Designing a minibinder for an archaeal RNA pyrophosphohydrolase

The target is an RNA pyrophosphohydrolase from Archaea, or possibly one domain of it.

Target sequence: MKKDLKYRKGVFIVTFARTSNGVEYLLLKRKLHWTGWEFPKGGIEKGEDTEKAVKRELKEETGLTPIRVRSMYVRGKYDYPKVFKDRPGIKGMQWKLFMAEVKKTDKIKLDSREHVGFKWVDFKTAKELVKFKEKKDSLKAIQSHLRAWDFILIRK

Starting binder, 68 residues: GYEEYKKELKKLIKEIRKTGPTEEMIDVAAFIYVVINFDFKKVMSDKETKKEFKELFKKLKELIKKNQ

Co-folded model of the target and the binder:
């Protein structure tokens, strides 16, 4: 029935590291549903706190444990182009935006069922590579926040 | 207005720098900064987001006072 379609609840996890060359973003190469680059994201389990979901998803997808996690207090939703067979009854995702700081030197272990590669890129490249406006806007939000953070701390 | 919020944030950032900022202060101040510089029209055009934005200023002032 049409009113039975629901949004999957999830988190967007804009994942970054500070390096001698500035802020670099972690992108993962998708395997399923469509191909392309994206920042880590995932579903919230029943009864799960959203920050816990962020840490769990990041660990599952990348093997990484963040040194800092921050809610961006930004949320949204988007529709999938179709109802996917592995997500029956789901018309899209309702997401909350987080940023996660990790160490670039920590070893990445991808979940090969979901992603087939990763790369570290600067903001401009990250924005060019990710698809969909809401994900580009999410990267912009984190980049703007990090620049504001550095300005407040008198950093460049 | 825009200029008044901008002036107030600048003043609060100076206070934060003098007192050794906490991560919570920096986080709240950064959200305000981003709204003022990139999203001001959008945020102020909606009653709920306008209210939330004003509450961020109140929260930042309270955090600074508690740290003094």
């Amino acid at each position: 029935m049409k009113k039975d379609l629901k949004y999957r609840k999830g988190v967007f996890i804009v994942t970054f590291a500070r390096t001698s060359n500035g802020v670099e973003y972690l992108l993962l190469k998708r395997k399923l549903h469509w191909t392309g680059w994206e920042f880590p994201k995932g579903g919230i389990e029943k009864g799960e706190d959203t920050e816990k979901a962020v840490k769990r998803e990041l660990k599952e997808e990348t093997g990484l444990t963040p040194i800092r996690v921050r809610s961006m207090y930004v949320r949204g939703k988007y529709d999938y182009p179709k109802v996917f067979k592995d997500r029956p009854g789901i018309k899209g995702m309702q997401w909350k935006l987080f940023m996660a700081e990790v160490k670039k030197t920590d070893k990445i272990k991808l979940d090969s069922r979901e992603h087939v590669g990763f790369k570290w890129v600067d903001f401009k490249t990250a924005k060019e590579l990710v698809k969909f406006k809401e994900k580009k806007d999410s990267l912009k939000a984190i980049q703007s926040h990090l620049r504001a953070w550095d300005f407040i701390l008198i950093r460049k | 207005g825009y200029e008044e919020y901008k002036k107030e944030l600048k003043k609060l950032i100076k206070e934060i720098r003098k007192t050794g900022p906490t991560e919570e202060m920096i986080d709240v101040a950064a959200f305000i900064y981003v709204v003022i510089n990139f999203d001001f029209k959008k945020v102020m055009s909606d009653k709920e987001t306008k209210k939330e934005f004003k509450e961020l200023f109140k929260k930042l002032k309270e955090l600074i006072k508690k740290n003094q």

The site on the target combines a helical stretch (S144, H145, A148, W149, F151, I152, L153), strand residues including R68, R70, R75 and E101, and a loop carrying M72 and Y73. The binder starts out meeting it mainly through helix 2, with additional contacts from helix 1.

All structures and binding effects described here come from a prediction model, not from experiments. Each candidate carries one or more swaps in the binder and is compared with the incumbent, the best design so far.

1. Q: What do V35I and F38Q, both in helix 2, do to the starting design?
A: The pair is predicted to strengthen binding, and this candidate becomes the incumbent. Where the binder's F38 rested against target S144, Q38 forms a hydrogen bond, so an amide may suit that hydroxyl better than a ring does. Position 35 has no lasting target contact before or after, though neither swap is tested alone.

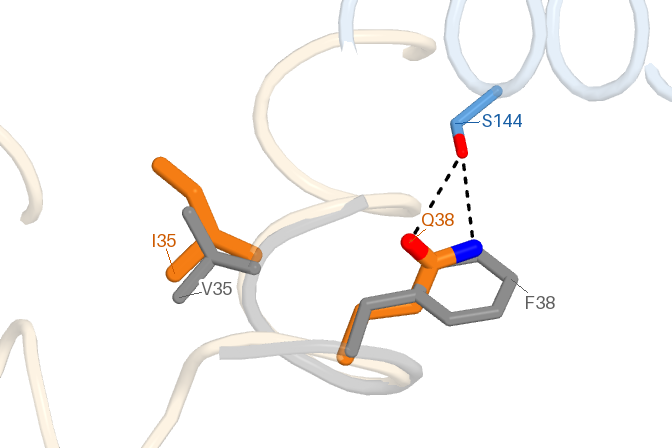
F38Q and V35I are shown with target S144, with old side chains in gray, new ones in orange and target residues in blue. Dashes in these pictures mark polar contacts in a single prediction; the discussion ignores those that don't recur across predictions.

2. Q: How do E23A, A30N and F31Y fare together in helix 2?
A: They are predicted to weaken binding greatly, and the model finds no convincing placement for the binder. In the incumbent, E23 forms salt bridges with target R68 and R70, A30 nestles against H145 and A148, and F31 touches M72, Y73 and H145. Lost charge pairing or crowding at position 30 could be responsible, but the effects cannot be separated.

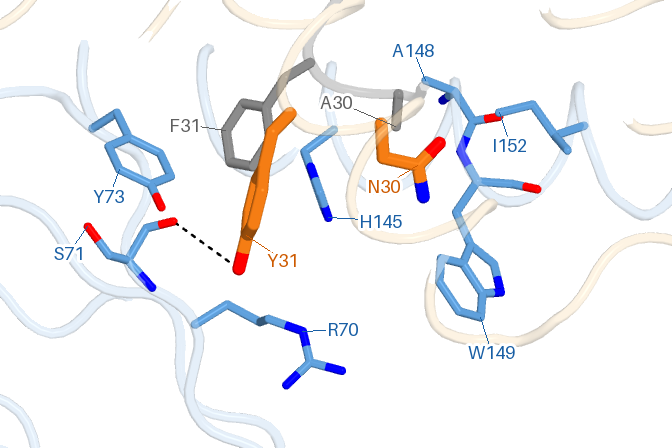
F31Y and A30N appear with target residues including Y73, H145 and A148.

3. Q: What follows from R17W in helix 1 with I26L in helix 2?
A: This candidate is predicted to weaken binding sharply. The binder's R17 hydrogen-bonds to the target backbone at F151 and I152, whereas W17 keeps only the I152 bond and leans on L153 and K156. L26 retains isoleucine's target partners, W149, I152 and L153. The lost backbone bond is a plausible cause, though not an isolated one.

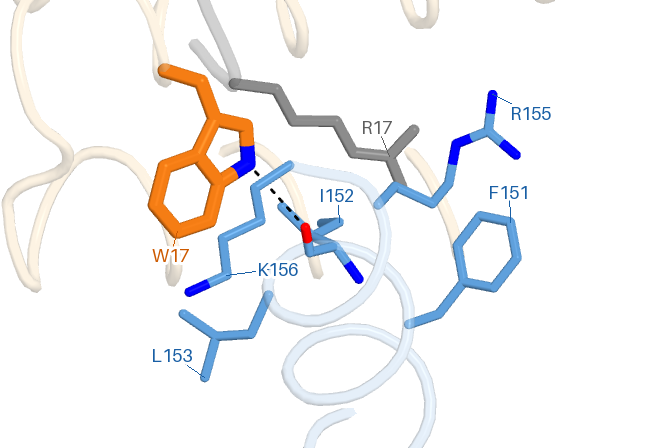
R17W is shown beside target F151, I152, L153 and K156.

4. Q: What is the effect of E23D, Y33Q and Q38N in helix 2?
A: The combination is predicted to weaken binding. D23 keeps the salt bridge to target R70 but loses R68. Q33 still meets target A148 but gives up the tyrosine's contact with F151, and N38 only brushes S144 where Q38 made a hydrogen bond. All three side chains are shorter or smaller, which suggests insufficient reach.

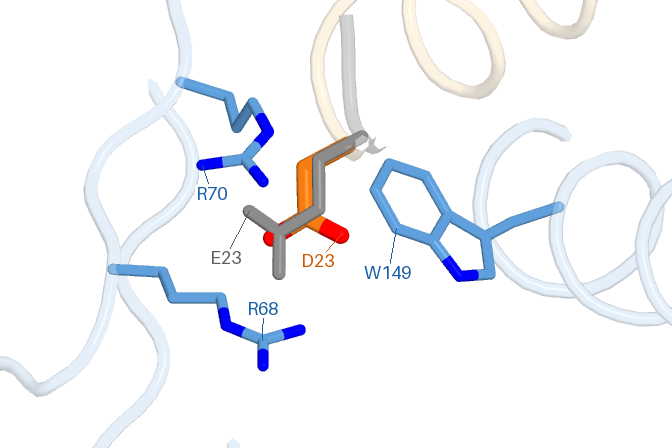
E23D is shown with target R68, R70 and W149.

5. Q: How does helix 2 respond to A30Y and Q38T?
A: These swaps are predicted to weaken binding severely, leaving no reliable bound arrangement. The binder's A30 lies close against target H145 and A148, where a tyrosine ring probably lacks room. Threonine may also be too short to reproduce Q38's hydrogen bond to target S144.

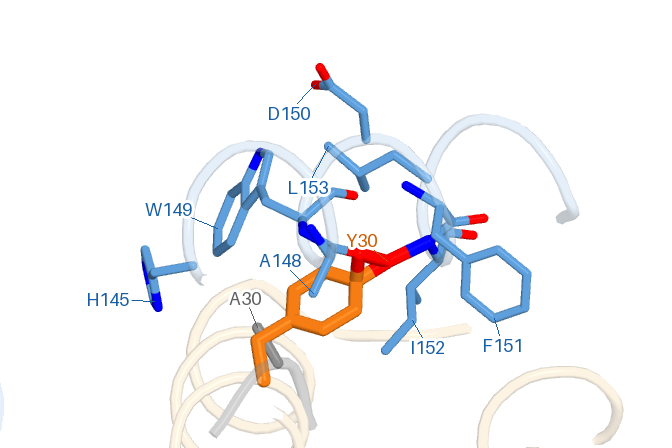
A30Y is shown among target residues including H145, A148 and W149.

6. Q: What happens with K66E, near the end of helix 3?
A: The charge reversal is predicted to weaken binding. Neither residue makes a lasting target contact, so local interactions do not explain the result. Elsewhere, the binder's R17 loses its backbone bonds to target F151 and I152, I26 loses I152, and K61 moves in on F151 and I152, suggesting a shifted pose.

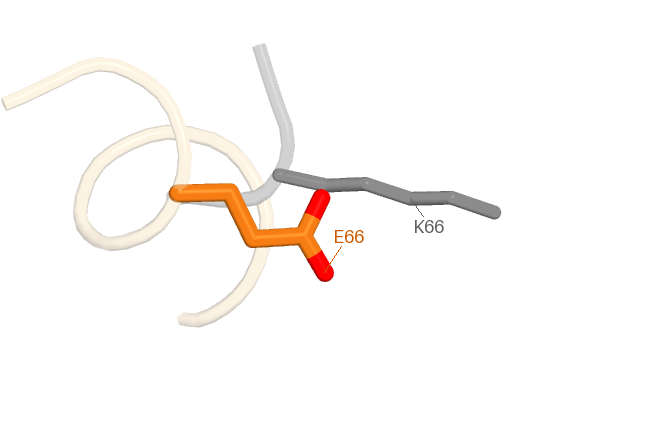
K66E is shown with the old binder laid onto the new pose and no target residue near enough to draw.

7. Q: What comes of F31Y in helix 2 with T49L and L56K in helix 3?
A: The trio is predicted to strengthen binding and is carried forward. L49 reaches target Y73 and R75, which threonine did not. Y31 keeps target M72 and Y73 but leaves H145, while position 56 has no steady partner either way. The binder's V34 and I35 also gain Y73, although E23 loses its bridge to target R70. Fuller nonpolar coverage of Y73 may explain the gain, but no single swap can claim it.

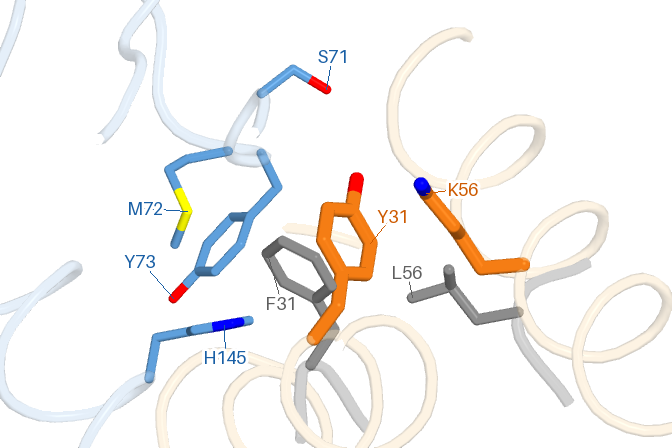
F31Y and L56K appear with target S71, M72, Y73 and H145.

8. Q: How do R17Q in helix 1 and D27M in helix 2 perform?
A: Together they are predicted to weaken binding by a wide margin. The binder's D27 forms salt bridges with target R68 and R70 and hydrogen bonds with H145 and W149. M27 touches R70, H145 and W149 but replaces none of those polar links. Since Q17 preserves the backbone bonds to target F151 and I152 and adds one to R155, the missing carboxylate is the likelier cause.

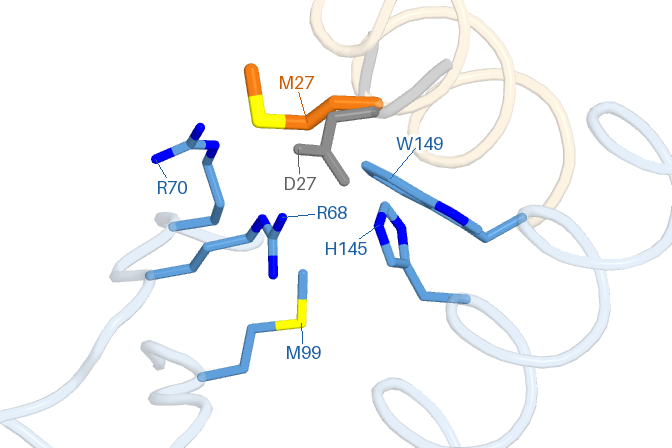
D27M is shown with target R68, R70, H145 and W149.

9. Q: What do A30D, Y31I and Q38E do in helix 2?
A: They are predicted to weaken binding drastically, and no dependable pose emerges. Aspartate puts a charge where the binder's A30 fits against target H145, A148 and W149. Isoleucine removes the ring that meets target M72 and Y73, and glutamate alters the partner of S144. Any could matter, though every candidate so far that enlarges A30 has lost its pose.

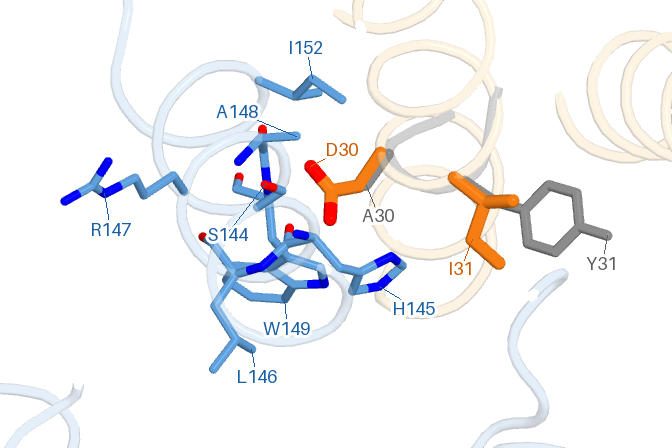
A30D and Y31I are shown near target H145, A148 and W149, with the variant laid onto the earlier design's pose.

10. Q: What does I26L in helix 2 do alone?
A: It is predicted to strengthen binding, giving a new incumbent. Leucine meets the same target residues, W149, I152 and L153, so the gain may reflect a better fit or leucine's greater preference for helices. The binder's R17 gains contact with target I152, while E23 comes near the like-charged target E101. This result points toward R17W as the problem in candidate 3, although the background differs.

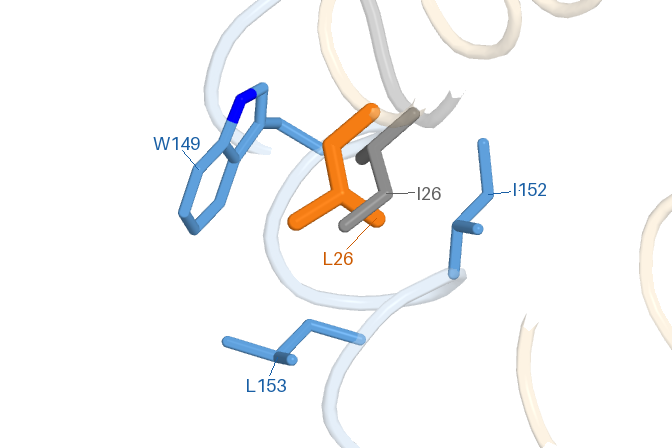
I26L is shown against target W149, I152 and L153.

11. Q: How does the binder fare with E23D and D27P in helix 2?
A: The pair is predicted to weaken binding substantially. D23 loses the salt bridge to target R68 and only grazes R70. P27 touches target R70 but makes none of aspartate's salt bridges or hydrogen bonds. Proline may also distort the helix, consistent with the binder's A30 losing target A148 and W149.

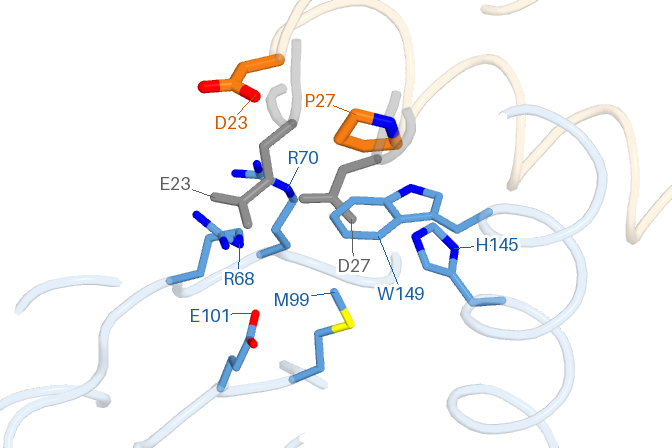
D27P and E23D appear with target R68, R70, E101, H145 and W149.

12. Q: What is the effect of D39N in helix 2?
A: This single swap is predicted to weaken binding greatly. The binder's D39 touches target Y73 and hydrogen-bonds to it, whereas N39 holds no steady contact. The two side chains are similar in size, so the charged carboxylate is probably the better acceptor for the tyrosine hydroxyl. The binder's D27 also loses its bridge to target R68, and Y31 loses M72.

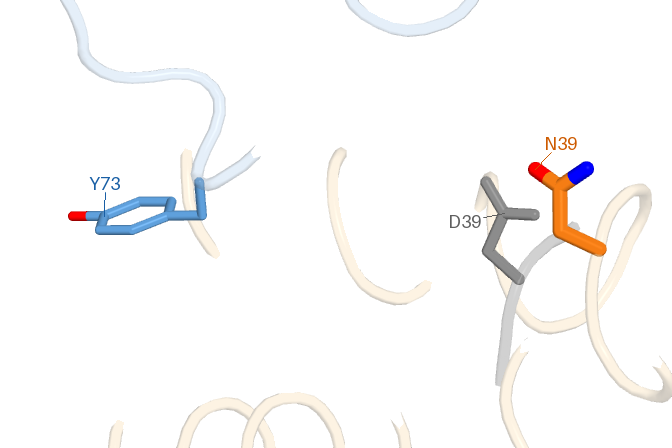
D39N is shown beside target Y73.

13. Q: What happens with D27G in helix 2?
A: Glycine here is predicted to weaken binding. The salt bridges to target R68 and R70 and the hydrogen bonds to H145 and W149 disappear, leaving only faint contact. Tested alone, this swap supports the value of aspartate suggested by the methionine and proline candidates, though glycine may also loosen the helix.

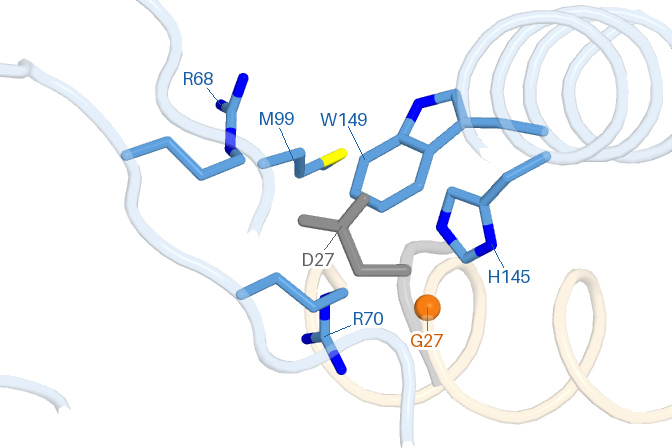
D27G is shown with target R68, R70, H145 and W149.

14. Q: What results from L26I and Y33W in helix 2 with E52N in helix 3?
A: The set is predicted to weaken binding markedly. I26 reverses an earlier gain and here loses target L153. N52 gives up the salt bridge to target R75, although the binder's D46 picks one up. W33 retains target A148 and F151, so its contacts reveal no defect, and the blame cannot be apportioned.

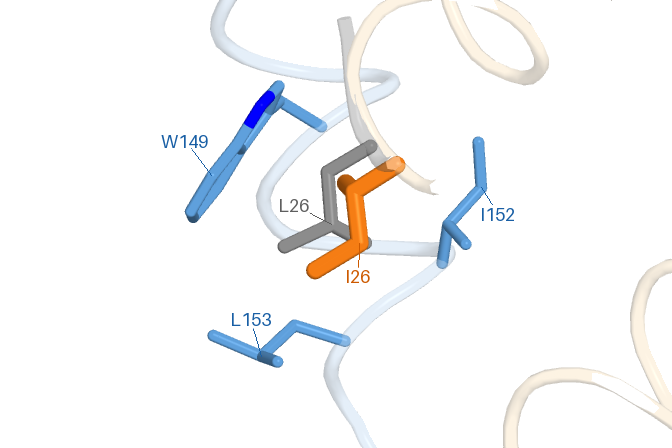
L26I is shown against target W149, I152 and L153.

15. Q: How do R17V in helix 1 and Y33F and D39V in helix 2 work together?
A: These swaps are predicted to weaken binding heavily. V17 only skims target I152 and loses both backbone hydrogen bonds. F33 keeps target A148 but not F151, and V39 loses Y73, as asparagine did. Each swap removes a polar group, and the lost hydrogen bonds probably contribute.

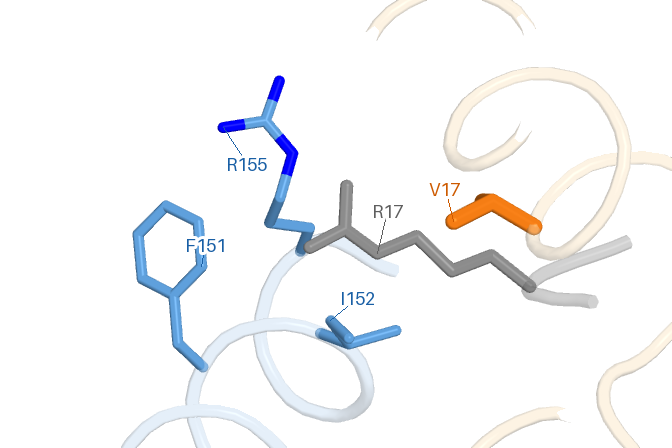
R17V is shown with target F151, I152 and R155.

16. Q: What does Y31G do in helix 2?
A: It is predicted to weaken binding considerably. The binder's Y31 lies against target M72 and Y73, while G31 makes only a glancing contact with H145. Losing the ring probably leaves the target loop uncovered, and glycine may destabilize the helix as well.

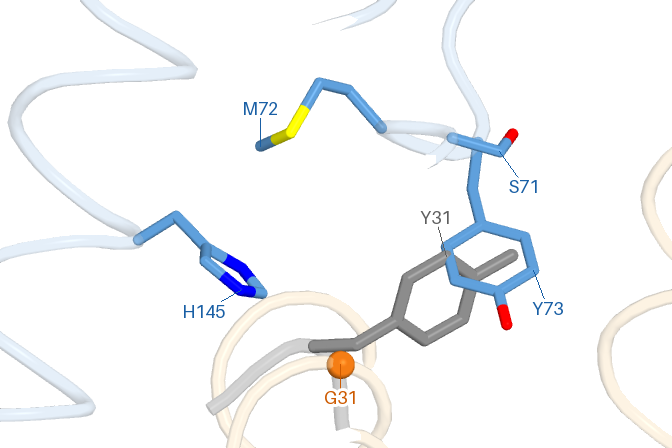
Y31G is shown with target S71, M72, Y73 and H145.

The best design overall is candidate 10, which carries I26L, F31Y, V35I, F38Q, T49L and L56K. It is predicted to bind much more strongly than the starting design, with a confidently modelled interface.

Final binder: GYEEYKKELKKLIKEIRKTGPTEEMLDVAAYIYVIINQDFKKVMSDKELKKEFKEKFKKLKELIKKNQ

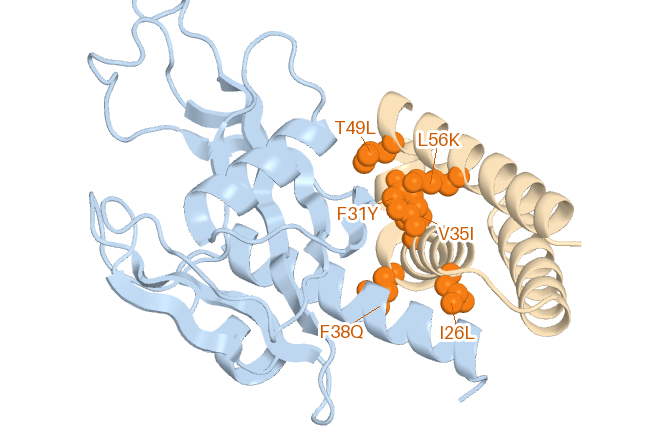
The final complex shows the target in pale blue, the binder in pale orange and the side chains that differ from the start as orange spheres.

Against this target, the predictions favor a nonpolar face on helix 2 with well-placed polar anchors. Single swaps give the clearest evidence: leucine at binder position 26 against target W149, I152 and L153; aspartate at 27 for R68, R70, H145 and W149; an aromatic ring at 31 over M72 and Y73; and aspartate at 39 for Y73.

Combined swaps suggest, less firmly, keeping alanine at binder position 30 and tyrosine at 33 against the target helix. They also favor a long hydrogen-bond donor such as arginine at 17 for the target backbone, glutamate at 23 for R68, glutamine at 38 for S144, leucine at 49 for Y73 and R75, and glutamate at 52 for R75.

The predictions argue against enlarging position 30, neutralizing 27 or 39, shortening the polar side chains at 23 and 38, and placing glycine or proline in the contact face of helix 2. Positions away from the interface also need care, since K66E is predicted to weaken binding without any steady target contact.